A phenylalanine on a loop, with a tyrosine beside it, marked the site addressed on the SWIB/MDM2 domain of the putative SWIB domain-containing protein R508 from Acanthamoeba polyphaga mimivirus. Its designed partner was a helical minibinder of 94 residues. All structures and outcomes here were computed, and none was measured by experiment.

Target sequence: GFNKPQTVPQSLKDLLKINDDVLSRSKVTELMYKYFTDNKMYNSKTKREIIPNSKIKKLFGMKEGDIITFYNMQTWLKKVYNE

Starting binder: MNKELKKLLEEIRKIVDKAVDKVMDKKDPKEELREALKLIEEAIEIANSKKNRDIEEYIEEILEIVDDKKKVHKVLALMAFISSLLMKAIEEAN

In the starting model, binder helix 4 lay against that aromatic pair, F70 and Y71, and against the target helix carrying T29, E30 and Y33. Binder helix 1 also reached the pair and set acidic side chains opposite the target's K47 and R48. Each round mutated the current lead, meaning the best design up to that point.

Round 1 evaluated M79F/A80Y, and this binder was predicted to bind about as strongly as the starting design. On helix 4, the new phenylalanine touched the target's F70, as the methionine had. The tyrosine kept alanine's contacts with target Y33 and F70, added T29, M73 and Q74, and hydrogen-bonded to the Q74 backbone. However, binder H73 and K74 left target E30, and binder L76 left F70, which may have cancelled the gains. The starting design remained the current lead.

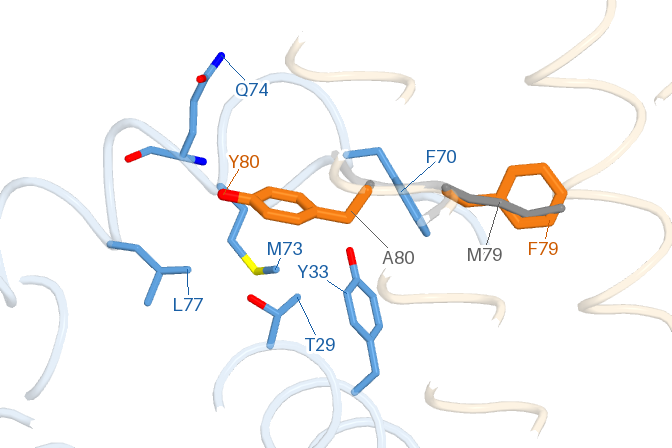
M79F/A80Y with target T29, Y33, F70, M73 and Q74, showing old side chains in gray, new ones in orange and target residues in blue. These views use one predicted model apiece and draw its polar contacts as dashes; the text counts only contacts that most of the models share.

The F81Q variant of round 2 was predicted to leave the binder better able to bind the target. On helix 4, the phenylalanine had rested against target F2, T29 and Q74, whereas the glutamine packed only against F2. Since packing decreased, a plausible inference is that a flexible, neutral amide suited these partly polar surroundings better than a ring. F81Q was carried forward.

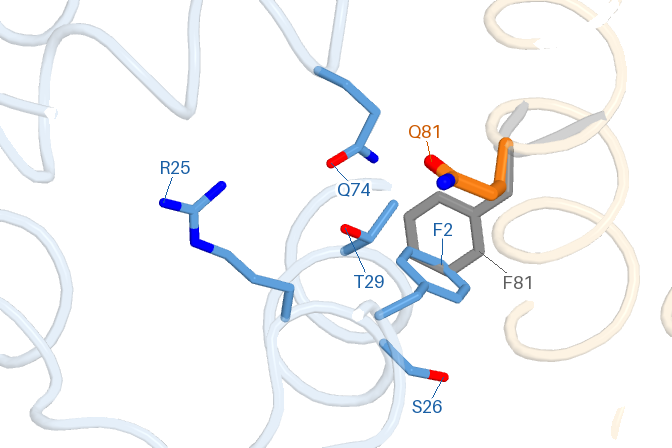
F81Q with target F2, R25, S26, T29 and Q74.

With D25E in place in round 3, predicted binding fell. This helix 1 residue kept its salt bridge to target K47 and now packed against the lysine too, as did binder D21. Meanwhile binder M24 lost K47, and binder H73 lost target E30. The extra methylene may have disturbed an arrangement that aspartate already fitted, and the mutation was dropped.

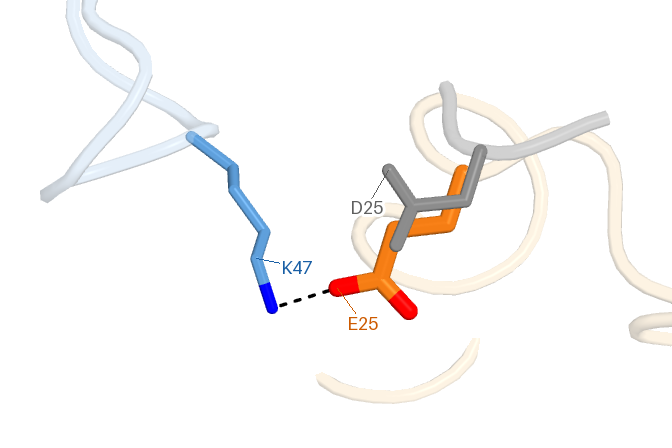
D25E beside target K47.

Round 4 evaluated A77W, and this binder was expected to bind far more weakly than the current lead. The alanine on helix 4 had sat against target T29 and E30. The variant could not be placed on the target with confidence, so its contacts were uncertain. Most likely an indole ring had no room where the two helices approached so closely. Alanine stayed.

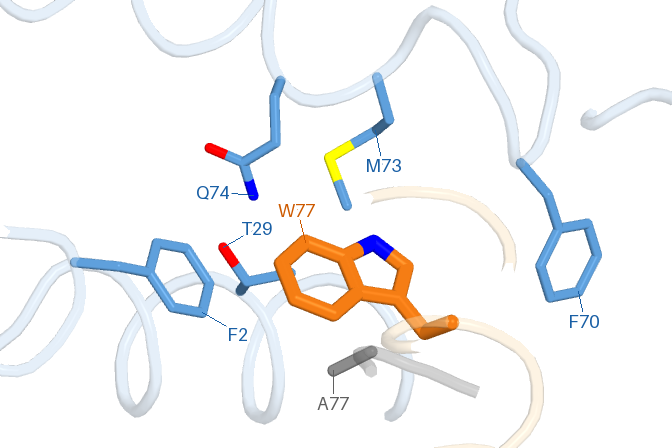
A77W, with the old binder laid onto the new pose, among target F2, T29, F70, M73 and Q74.

In round 5, S84V was computed to leave the binder about as able to bind as before. The serine on helix 4 had only grazed target F70, Y71 and Q74, while valine settled against Q74. Binder M24 gained target R48 and F70, but binder R13 lost Y71, and binder D17 exchanged its salt bridge to R48 for a backbone hydrogen bond. The trade appeared even, and valine was not kept.

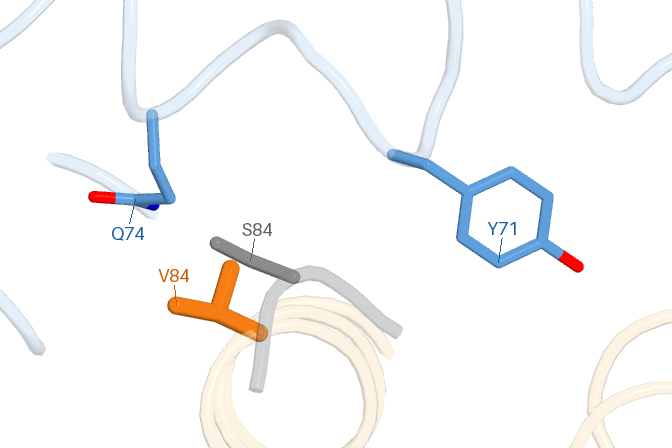
S84V near target Y71 and Q74.

With R13Y/L76Y in round 6, modelled binding stayed roughly level. On helix 1, arginine had packed against and hydrogen-bonded to target Y71, which its replacement hardly reached. On helix 4, Y76 met the same target rings as leucine, Y33 and F70. Either the arginine contacts were dispensable or other changes compensated, such as new backbone hydrogen bonds with target K47 and R48. Neither mutation was retained.

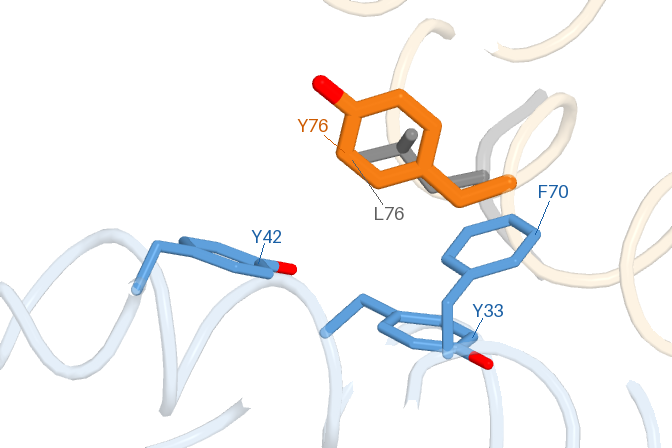
L76Y with target Y33, Y42 and F70.

Round 7 evaluated Q81L/M87V, giving a binder predicted to bind more weakly than the current lead. Both sat on helix 4. Leucine kept target F2 and added Q74, and valine still touched target Y71, although binder R13 lost its hydrogen bond to that tyrosine. Removing the amide or shortening the methionine could each have been costly, and the pair did not separate them. Both were discarded.

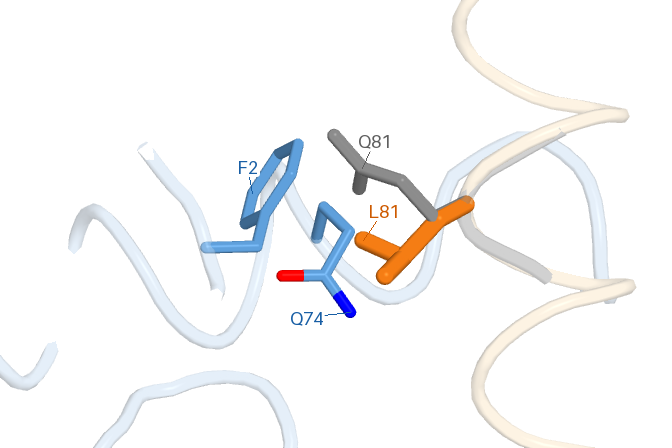
Q81L with target F2 and Q74.

The A36V/S84H variant of round 8 was predicted to be slightly better able to bind. Position 36, on helix 2, made no lasting target contact with either side chain. Histidine packed against target Q74, which serine had only brushed, while binder R13 lost its hydrogen bond to Y71. Valine at 84 had also reached Q74 without benefit, so that contact alone did not explain the small gain. Histidine's polar ring or an indirect effect of V36 may have contributed, and both entered the current lead.

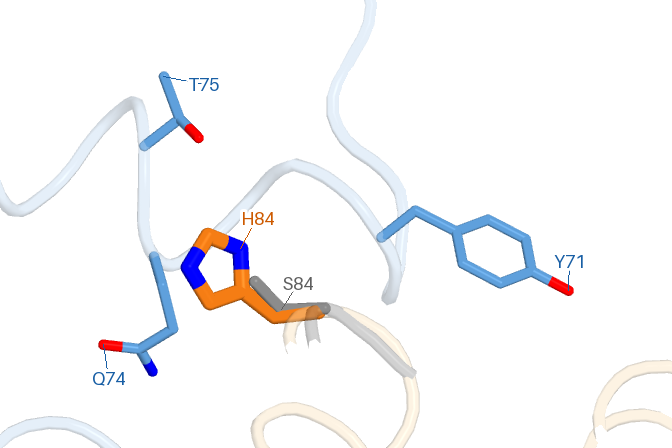
S84H with target Y71, Q74 and T75.

With L76W in place in round 9, computed binding fell. Tryptophan kept leucine's contacts with target Y33 and F70 and extended to Y42. On helix 1, however, R13 lost target Y71, and D17 lost its packing and salt bridge with target R48, despite new contacts nearby. Tyrosine at 76 had been tolerated alongside R13Y, so the larger indole may have displaced its neighbors too far. Leucine stayed.

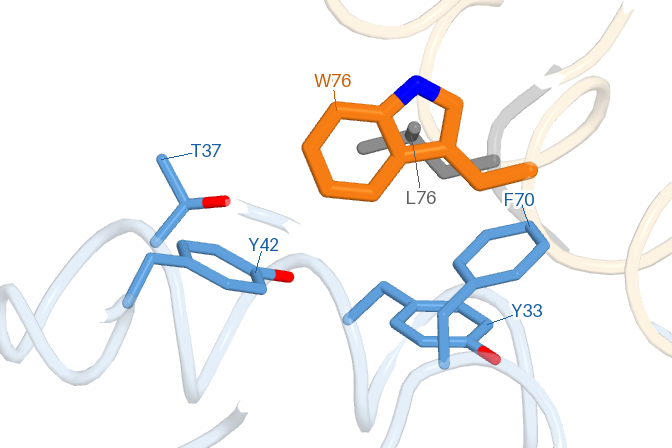
L76W among target Y33, T37, Y42 and F70.

Round 10 evaluated A77Q/H84W, and this binder was predicted to bind far more weakly than the current lead. Glutamine added target Y33 to alanine's T29 and E30, and tryptophan spread from target Q74 to N72 and T75. Binder R13, V20 and M24 lost their packing against target Y71, R48 and K47, respectively. Crowding at 77 would agree with round 4, although H84W could also have been responsible. Neither was kept.

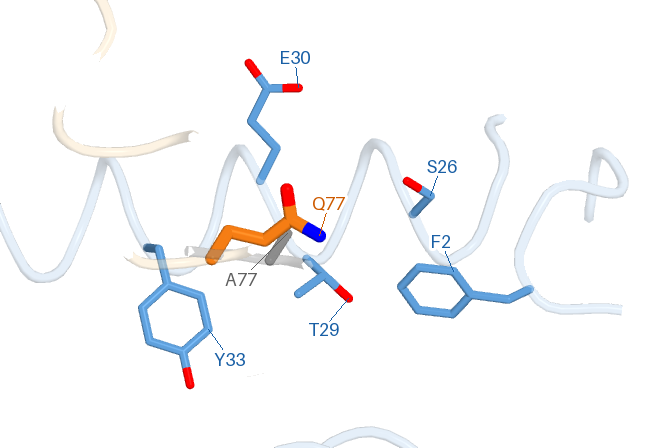
A77Q with target F2, S26, T29, E30 and Y33.

In round 11, Q81K/M87S was expected to leave the binder less able to bind. Lysine touched target F2 as glutamine had, but serine scarcely reached target Y71, against which methionine had packed. Lost cover for that ring was a plausible cause, as was the new positive charge. As in round 7, the two positions changed together, and the current lead stood.

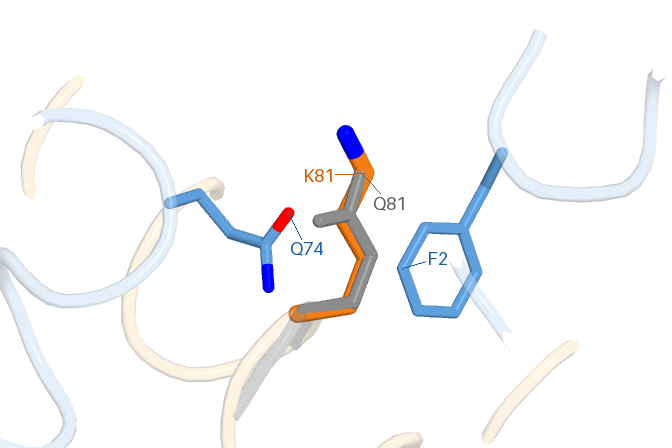
Q81K with target F2 and Q74.

With V20I/M79F in round 12, predicted binding rose. Isoleucine on helix 1 kept valine's contacts with target R48 and F70. Phenylalanine packed against F70, which M79 only skimmed in the current lead. Binder D17 gained packing against target Y71, while binder A80 lost F70. Fuller hydrophobic cover of F70 probably helped, but M79F had brought no net gain alongside A80Y, and neither mutation was tested alone. Both were carried forward.

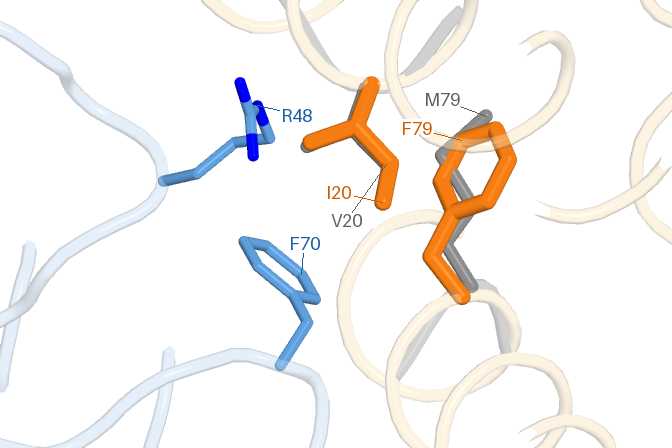
V20I/M79F with target R48 and F70.

Round 13 evaluated A80I/S83Y, and this binder was computed to bind far more weakly than the current lead. On helix 4, isoleucine added target F70, M73 and Q74 to alanine's Y33, while tyrosine kept serine's contact with target Y71 but lost F70. Binder R13 and D17 stopped packing against Y71. Because a tyrosine had been tolerated at 80, size there seemed an insufficient explanation. Isoleucine's branching near the backbone, bulk at 83 or crowding beside F79 may have mattered. The pair was dropped.

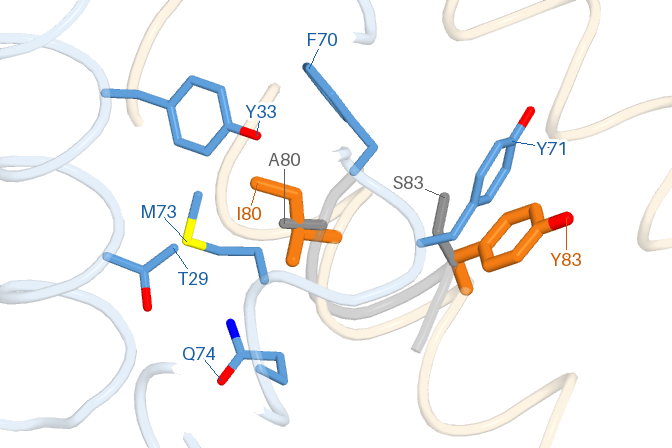
A80I/S83Y among target T29, Y33, F70, Y71, M73 and Q74.

The D17E/K74W variant of round 14 was predicted to be much less able to bind. Glutamate on helix 1 preserved the salt bridge to target R48 and the hydrogen bond to Y71, but no longer packed against that ring. Tryptophan on helix 4 touched target E30 as lysine had, without the complementary charge. Binder D25 also lost its salt bridge to target K47. Poorer charge pairing from either mutation could have explained the decline, and neither was retained.

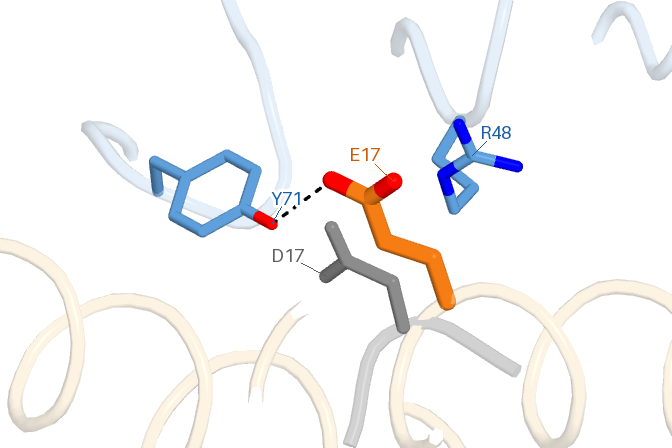
D17E with target R48 and Y71.

With H73E in place in round 15, modelled binding stayed about level. Histidine on helix 4 had packed against target Y33, K34 and T37 and hydrogen-bonded to T37. Glutamate kept Y33 and K34 but exchanged T37 for target E30, suggesting that the hydrogen bond was not essential. The current lead was unchanged.

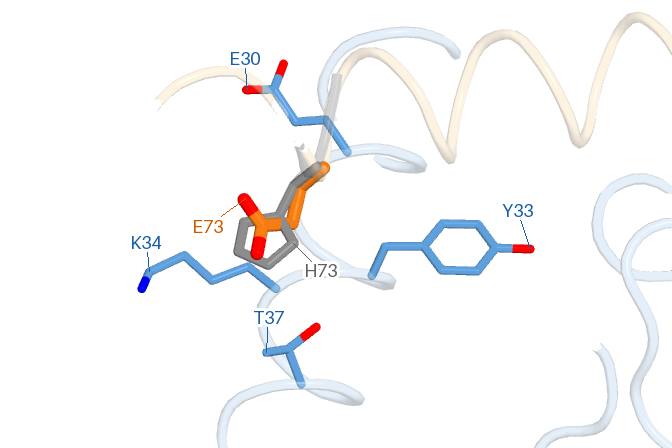
H73E with target E30, Y33, K34 and T37.

The best design overall came from round 12 and carried V20I/A36V/M79F/F81Q/S84H. It was predicted to bind far better than the start, with a confidently modelled interface. In that model, binder Q81 also hydrogen-bonded to target S26, consistent with a role for its amide.

Final binder: MNKELKKLLEEIRKIVDKAIDKVMDKKDPKEELREVLKLIEEAIEIANSKKNRDIEEYIEEILEIVDDKKKVHKVLALFAQISHLLMKAIEEAN

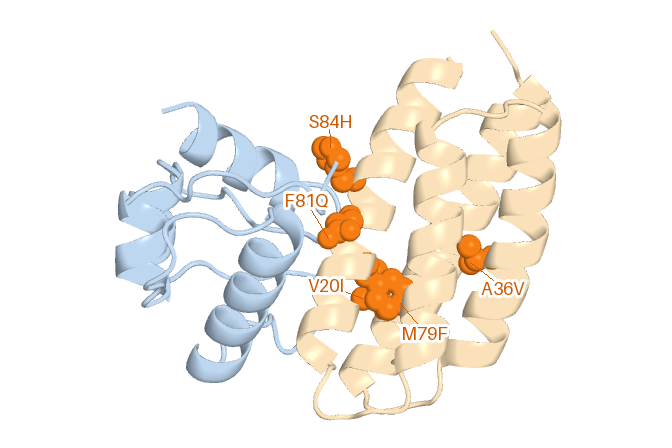
The whole final complex, with the target in pale blue, the binder in pale orange and side chains that differ from the start as orange spheres.

Taken together, the predictions favored a binder that surrounded the target's F70 with hydrophobic I20, L76 and F79 plus a small S83, and covered target Y71 with the long side chain of M87. They favored aspartates at binder 17, 21 and 25 facing target R48 and K47, and lysine at 74 facing target E30. Along helix 4, they favored alanine at 77 and 80, neutral glutamine at 81 near target F2 and S26, and, tentatively, histidine at 84, while positions 13 and 73 appeared more forgiving. They disfavored larger residues at 77, tryptophan at 76, phenylalanine at 81 and a longer acid at 25. Evidence from paired mutations also weighed against shortening M87, and against A80I/S83Y and D17E/K74W. Extra contacts from a bigger side chain often brought no predicted benefit when helix 1 gave up its own contacts with the target's loops.